# Minibinder design against a WXG100 family type VII secretion target from Actinoplanes

Target sequence: MSDFKVNFPAANSVVDQVAAANRQISNDLAALDPKIMNALAMWESDDARAAYDAAKQRWDQAAVQMNQILEQARSTLTNVIENYNVSNQRAAGKWQ

Starting minibinder: SKLEKLMKKLTDFLKDIKDGKMSPEEMIEILPEISEVLKEIYTFLLKKIYDVLKEIYRKMTESGSSNEENLEDLKKIMDVIEKAMA

Modelled complex:
Amino acid sequence: MSDFKVNFPAANSVVDQVAAANRQISNDLAALDPKIMNALAMWESDDARAAYDAAKQRWDQAAVQMNQILEQARSTLTNVIENYNVSNQRAAGKWQ
Amino acid sequence: SKLEKLMKKLTDFLKDIKDGKMSPEEMIEILPEISEVLKEIYTFLLKKIYDVLKEIYRKMTESGSSNEENLEDLKKIMDVIEKAMA
């Protein structure tokens, strides 16, 4: 094994890709919400309203959970990268 | 790619609603299908994050220069993601 370095850019890229996907999903669902709300108002259907409320709750919870995981992953990667860089700085020295 | 196929499947379902050709009965039927596609997408996305963190964890333990605090932090988020995929 000639390469002991951890590929932090690839890890950050994956986090960024997941964040972009989650944002696109959230935007698409947010754009749909007023159309569904208008249809529900016209239909006056308790069953359709209950189905939408349940689905929206699950969709919102999934987006919130993903955002929480992304924040924790970014924080963890930041700390890991900083500790790695401190070790390299001690070996290389510093100049002013 | 698998993510592109899943996102297209989601977009296709949303277009059916967006076109406004929907009855209450059709709404009740399609919303669970959208939820299932979203579950597949989020599970796939969580797996991508998990796999890259697992590779970092493995390399740090194999290098022998691991910071134990970093390993604990990595394991903590990996456990959170694994539980979320269940």

All structures and binding changes here were predicted by computation, and none was checked by experiment.

## Helix 2 and its surroundings

Trial 1 made L38V/K59F in the binder, whose Leu38 had packed on target Trp59 and Lys59 on target Val6. Predicted binding was about the same, and the starting design remained the incumbent, the best so far. Val38 kept the tryptophan contact, while Phe59 moved to target Phe4, apparently trading one nonpolar partner for another.

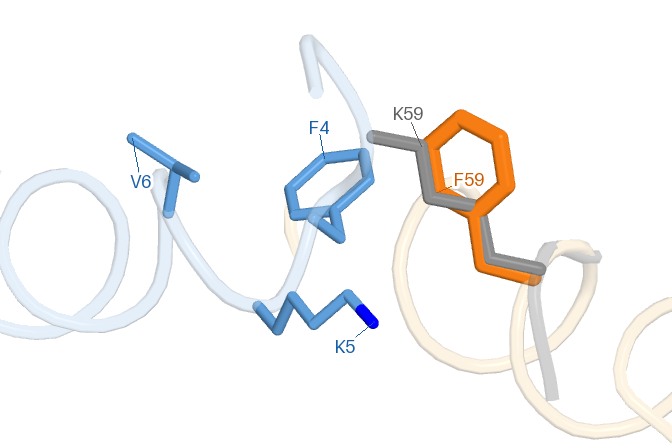
K59F near target Phe4, Lys5 and Val6, with the old side chain gray, the new one orange and target residues blue. These views use one predicted model apiece and draw its polar contacts as dashes; a bond that most other predictions lack is treated as absent in the text.

Trial 2 introduced Y42F/V52Y. Binder Tyr42 had hydrogen-bonded to target Asn22 and packed against it, Ile25, Ala62 and Met66; Val52 had rested on target Ala11 and Val14. Predicted binding was much weaker. Phe42, lacking a hydroxyl, lost Asn22. Tyr52 lay on target Ala10 and Ala11 and hydrogen-bonded to the Asn7 backbone. The missing Asn22 bond, the added bulk at 52, or both could have been responsible.

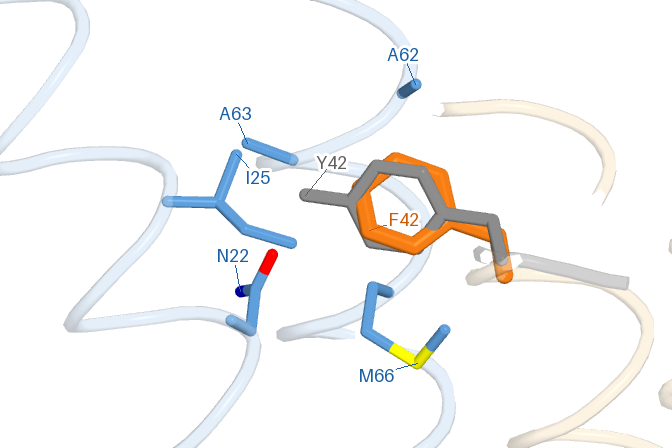
Y42F among target Asn22, Ile25, Ala62 and Met66.

In trial 3, P24V/V80L replaced a proline lying against target Trp43 and Ser45 and a valine touching target Ile69. The pair was predicted to diminish binding. Val24 retained only Trp43, and Leu80 left Ile69 and merely grazed target Gln72, so poorer packing at either site may have mattered.

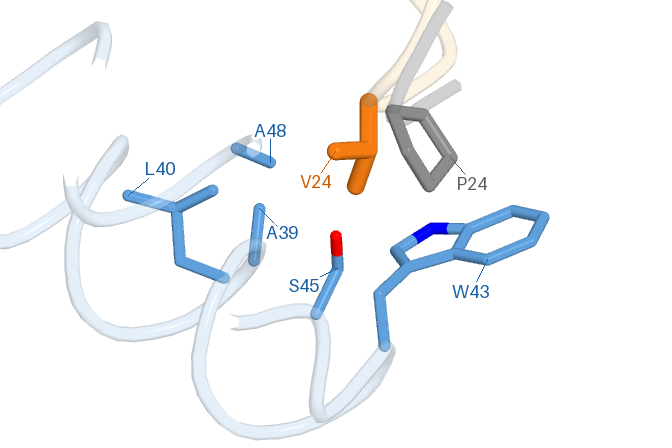
P24V near target Trp43 and Ser45.

Trial 4 tested I34K/D73N. Binder Ile34 had packed on target Trp59, while Asp73 had only brushed target Thr76 and Asn79. This variant was predicted to bind more weakly. Lys34 found no stable partner, and Asn73 stayed marginal. Replacing a hydrophobic neighbor of the tryptophan with a charged chain seemed the likelier cause.

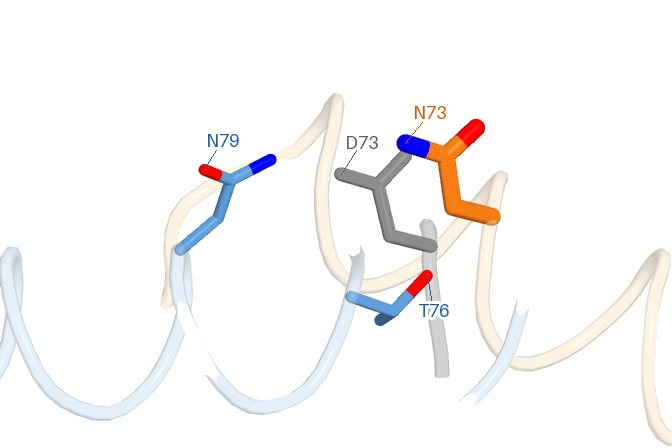
D73N beside target Thr76 and Asn79.

Trial 5, N67S/I81L, changed a loop asparagine that skimmed target Asn83 and a helix 3 isoleucine set against target Ile69. Predicted binding was far weaker. Ser67 had no lasting contact, Leu81 still met Ile69, and binder Tyr42 stopped packing on target Asn22. These small shifts did not explain so large a drop.

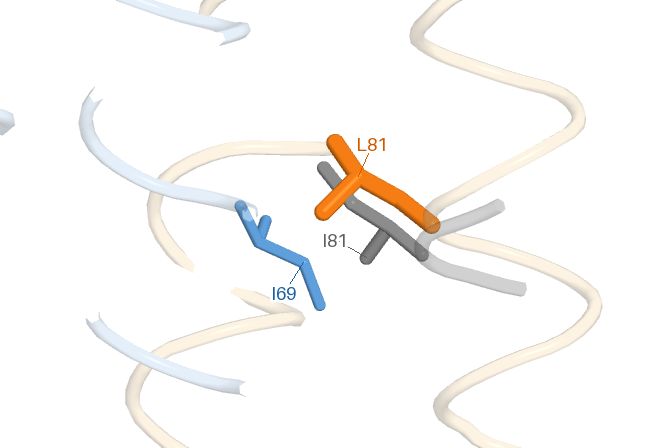
I81L against target Ile69.

Trial 6 combined M22F/L38W, at binder residues that had packed on target Trp43 and Trp59, respectively. The mutations were predicted to diminish binding sharply. Phe22 hardly reached Trp43. Trp38 spread across target Ile25, Trp59 and Ala62, while binder Tyr42 lost its hydrogen bond and packing with target Asn22. The large indole may have crowded Tyr42, though the loss at 22 could also have contributed.

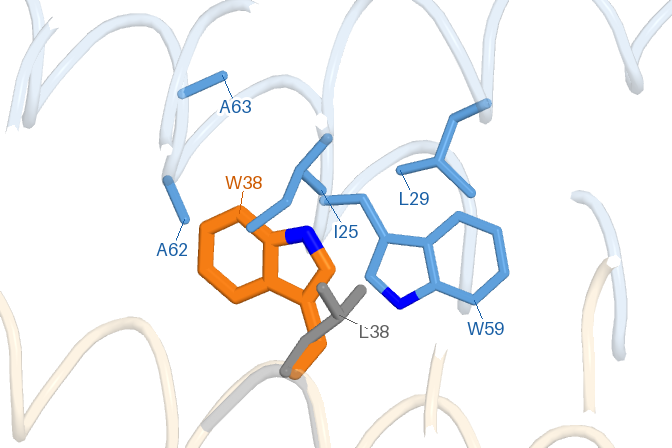
L38W among target Ile25, Trp59 and Ala62.

## The end of helix 2 and the following loop

Trial 7 made M60T/D73S, where binder Met60 had lain on target Val80 and Asp73 had lightly touched target Thr76 and Asn79. Predicted binding was essentially unchanged. Thr60 made no consistent contact and Ser73 only grazed Thr76, suggesting that neither original side chain contributed much.

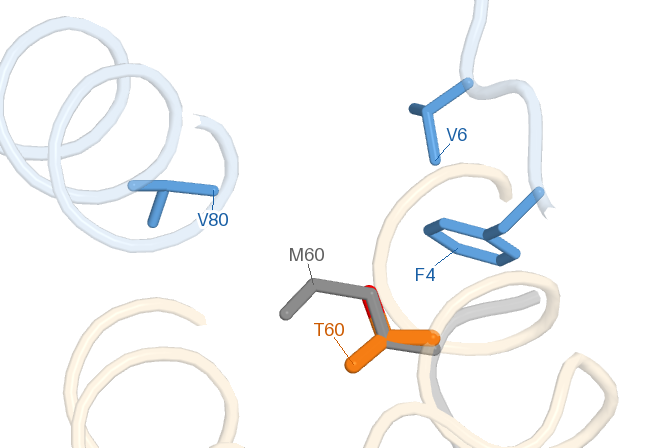
M60T near target Phe4, Val6 and Val80.

Trial 8 paired K59S/M60V, replacing the binder's contacts with target Val6 and Val80, respectively. The variant was predicted to bind more tightly and became the incumbent, carrying both mutations forward. Ser59 and Val60 both packed on Val6. Binder Ile56 gained target Ala11 and Leu77, and Asn67 took over from Asn70 against target Asn83. Shorter side chains may have let this end of the helix settle more closely, but neither mutation was tested alone.

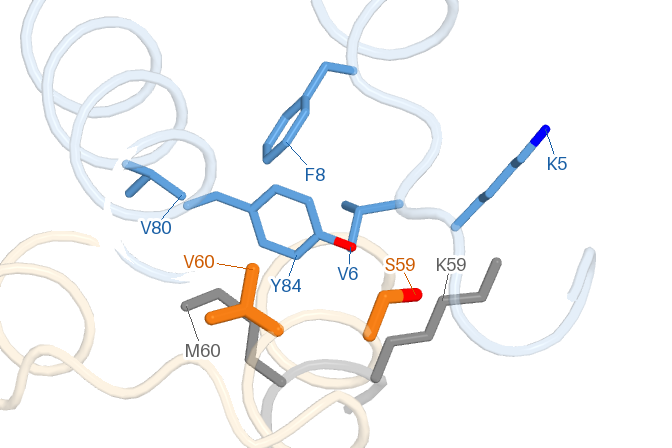
K59S/M60V with target Val6, Phe8 and Val80.

Trial 9 applied I49L/S65F to the new incumbent, in which Ile49 had touched target Val18 and Ser65 target Tyr84. The pair was predicted to boost binding, and both mutations joined the incumbent. Leu49 switched to target Val15. Phe65 lay along target Tyr84, Ser87, Asn88 and Ala91, with a backbone hydrogen bond to Asn83. Binder Val60 also reached target Phe8, and Ser63 reached target Phe4. Broader coverage near the target's termini plausibly helped, although the two mutations' shares could not be separated.

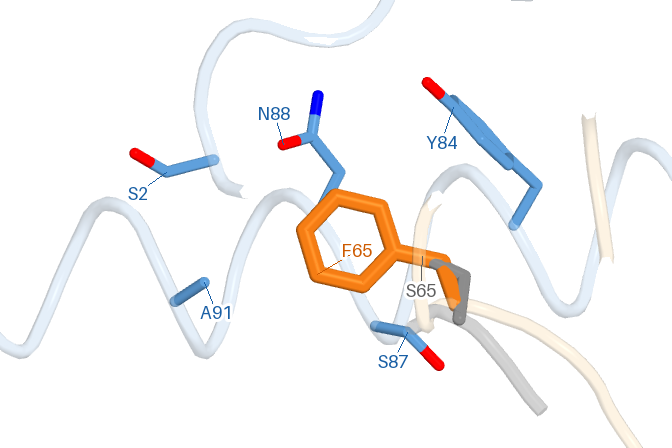
S65F alongside target Tyr84, Ser87, Asn88 and Ala91.

## Along the three binder helices

Trial 10 introduced T11E/I77V. Binder Thr11 had scarcely met target Asp28, and Ile77 had packed on target Ile69, Gln72 and Ala73. Predicted binding held about level. Glu11 put a negative charge near Asp28, and Val77 gave up Ile69. Both sites appeared tolerant, perhaps because solvent could soften the repulsion and other helix 3 residues still covered Ile69.

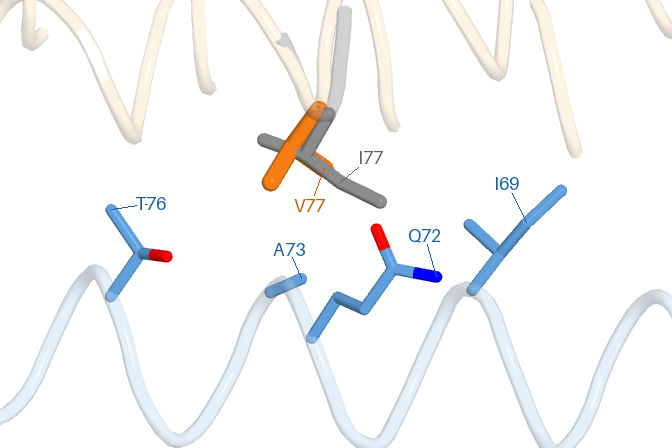
I77V near target Ile69, Gln72 and Ala73.

In trial 11, L49R/V52W replaced the leucine on target Val15 and the valine on target Ala11 and Val14. The variant was predicted to bind far more weakly. Its placement on the target was too uncertain to assign contacts. A charged arginine and a bulky tryptophan probably fitted this nonpolar stretch poorly; the only other enlargement at 52, in trial 2, had also accompanied a steep drop.

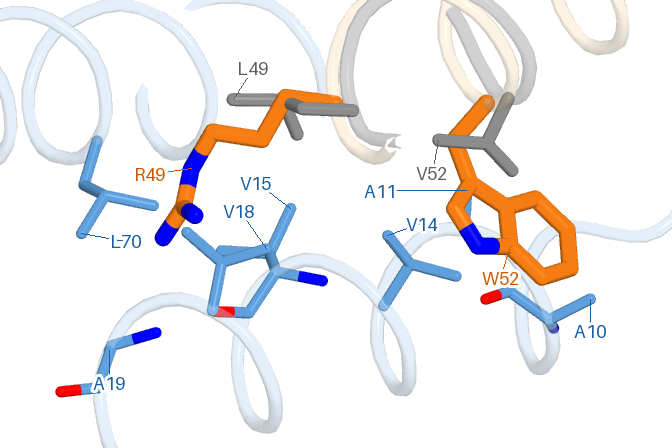
L49R/V52W laid onto the incumbent's pose, near target Ala11, Val14, Val15 and Val18.

Trial 12 tested L53I/V60T, where binder Leu53 had packed on target Leu77 and Val60 on target Val6 and Phe8. There was little change in predicted binding. Ile53 kept Leu77, while Thr60 only brushed target Val6, Phe8 and Val80. Close packing at 60 therefore seemed dispensable when the replacement was small and uncharged.

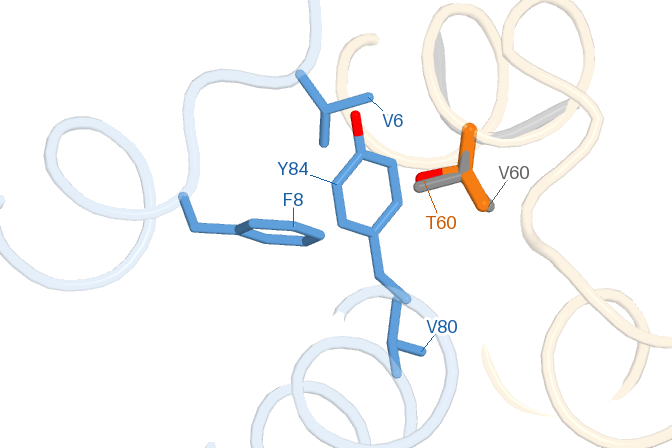
V60T among target Val6, Phe8 and Val80.

Trial 13 made S23V/M27T. Binder Ser23 had made glancing contact with target Trp43, and Met27 had packed on both Ala39 and Trp43. Predicted binding was weaker. Val23 had no regular partner, and Thr27 touched target Ile36 instead. Threonine was probably too short to cover the tryptophan as methionine had, though the mutation at 23 could not be excluded.

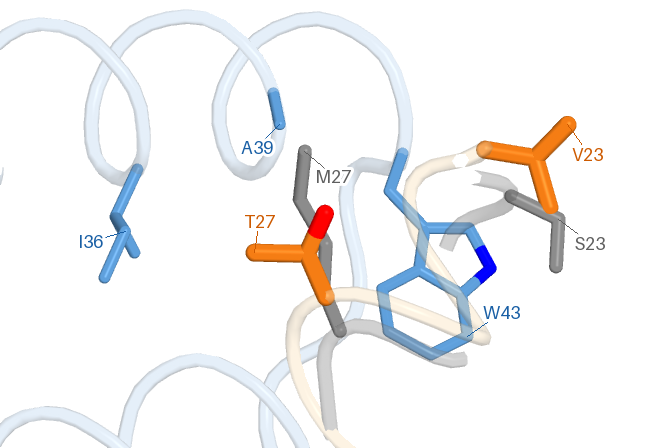
S23V/M27T near target Ile36, Ala39 and Trp43.

## The central face and its edges

Trial 14 combined L31F/F65Y. Binder Leu31 had sat against target Ala51, Tyr52, Ala55 and Trp59, and Phe65 against target Tyr84, Ser87, Asn88 and Ala91. The variant was predicted to bind about as tightly as the incumbent. Phe31 kept its partners and added target Ile36; Tyr65 kept the packing but lost the backbone bond to target Asn83. Both sites seemed to have room for a somewhat larger side chain.

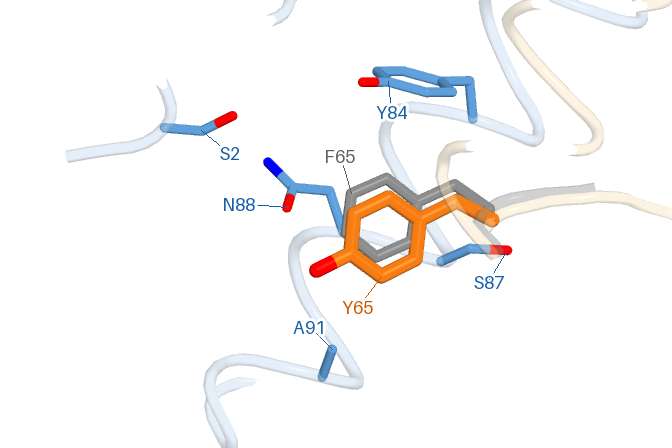
F65Y alongside target Tyr84, Ser87, Asn88 and Ala91.

Trial 15, L10Y/S59A, changed a leucine that just reached target Ile25 and a serine resting on target Val6. Predicted binding stayed similar. Tyr10 packed on target Ile25 and Asp28 and hydrogen-bonded to the Ile25 backbone. Ala59 lost Val6, binder Met7 lost Ile25, and binder Leu45 lost target Met66, so gains and losses may have cancelled.

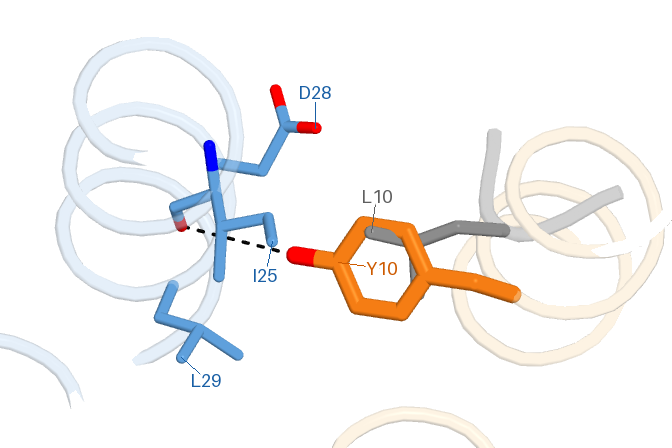
L10Y beside target Ile25, Asp28 and Leu29.

Trial 16 introduced K18D/F65N, replacing a lysine that lay against target Lys35 and the phenylalanine spanning target Tyr84, Ser87, Asn88 and Ala91. The pair left predicted binding roughly where it was. Asp18 formed a salt bridge with Lys35, while Asn65 retained only Tyr84 and Ser87. Either the salt bridge offset the lost packing, or the ring at 65 mattered less than its contacts suggested.

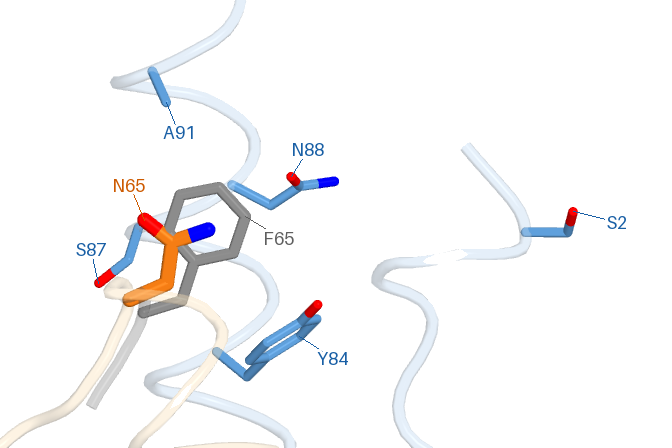
F65N near target Tyr84, Ser87, Asn88 and Ala91.

In trial 17, L38Y/G64F altered the leucine on target Trp59 and a loop glycine with no stable contact. The mutations were predicted to diminish binding. Tyr38 touched target Ile25, Leu29, Trp59 and Ala62 and hydrogen-bonded to the Trp59 backbone, while Phe64 reached target Ser87 and Asn88. Binder Tyr42, however, lost target Asn22 and Ile25 and bonded to target Gln65 instead. As in trial 6, a ring at 38 appeared to displace Tyr42, though removing the glycine might also have strained the loop.

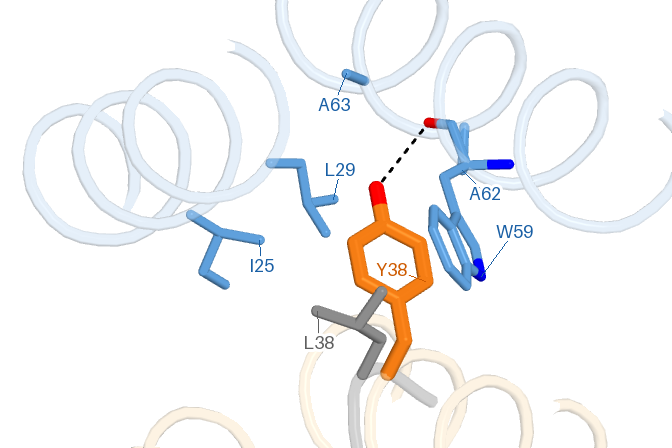
L38Y among target Ile25, Leu29, Trp59 and Ala62.

Trial 18 tested L45I/V60E. Binder Leu45 had packed on target Val18, Ala21 and Met66, and Val60 on target Val6 and Phe8. This variant was predicted to bind more weakly. Ile45 lost Ala21, Glu60 only skimmed target Val80 and Asn83, and binder Leu49 and Ile56 lost target Val15 and Leu77, respectively. Since threonine had been tolerated at 60, the glutamate's charge or length, or the altered branching at 45, may have loosened the helix's fit.

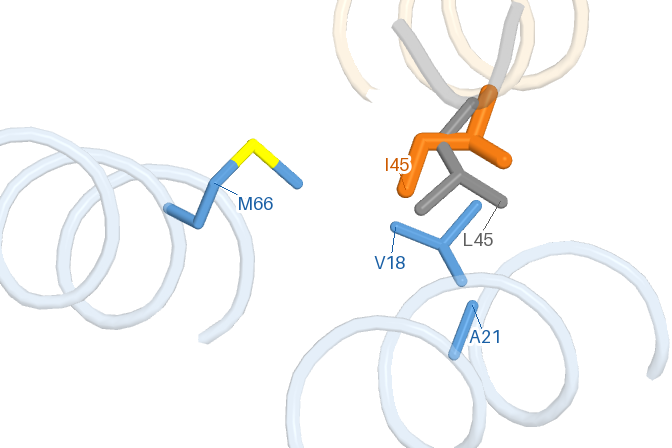
L45I against target Val18, Ala21 and Met66.

Trial 19 made S23E/A84I, at binder residues with only faint contacts: Ser23 with target Trp43, and Ala84 with target Gln65 and Ile69. Predicted binding did not change appreciably. Glu23 had no steady partner, and Ile84 packed on Gln65. Binder Lys18 left target Lys35 for a salt bridge with target Asp28. These peripheral exchanges seemingly added little.

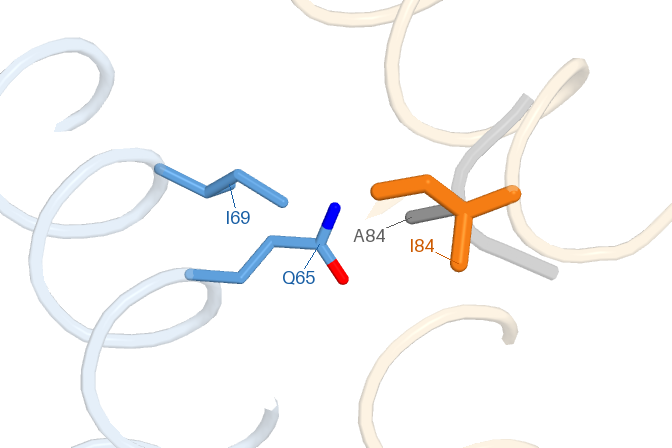
A84I near target Gln65 and Ile69.

## The whole interface

The best design overall came from trial 9 and carried I49L/K59S/M60V/S65F. It was predicted to bind more tightly than the starting design, with a confidently modelled interface.

Final sequence: SKLEKLMKKLTDFLKDIKDGKMSPEEMIEILPEISEVLKEIYTFLLKKLYDVLKEIYRSVTESGFSNEENLEDLKKIMDVIEKAMA

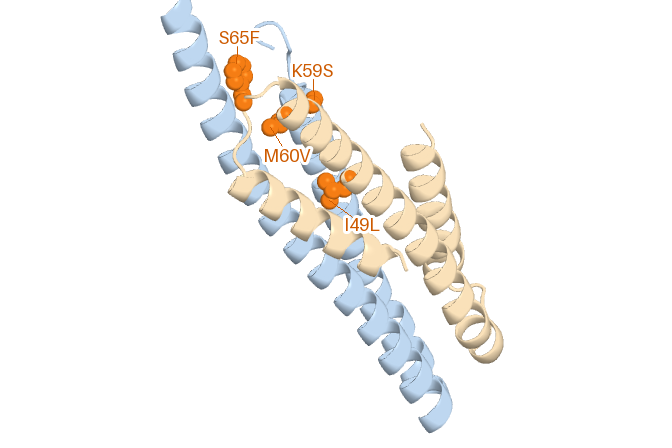
The final complex, with the target pale blue, the binder pale orange and side chains that differ from the start as orange spheres.

The predictions favored a largely hydrophobic binder helix 2 laid along the target, flanked by helices 1 and 3. Because mutations came in pairs, preferences at single positions remain inferences. At the center, the models favored Tyr42, with its hydroxyl reaching target Asn22, and leucine or valine at 38. Large aromatics at 38 added contacts but accompanied loss of that hydrogen bond and weaker predicted binding.

Around the target's tryptophans, the predictions favored keeping binder Pro24 and Met27 on Trp43, and Ile34 and leucine or phenylalanine at 31 on Trp59. The target's nonpolar stretch from Ala11 to Ala21 was best matched by modest aliphatic side chains: binder Leu45, Leu49 and Val52. On helix 3, binder Val80 and Ile81 were best left against target Ile69.

Near the target's termini, the models favored small, uncharged residues at binder positions 59 and 60. Phenylalanine or tyrosine at 65 covered the target helix from Tyr84 to Ala91, although a ring was not shown to be essential. The predictions argued against bulk at 38 and 52 and against charge at 34, 49 and 60, while variants with new salt bridges at the edge brought no net predicted gain.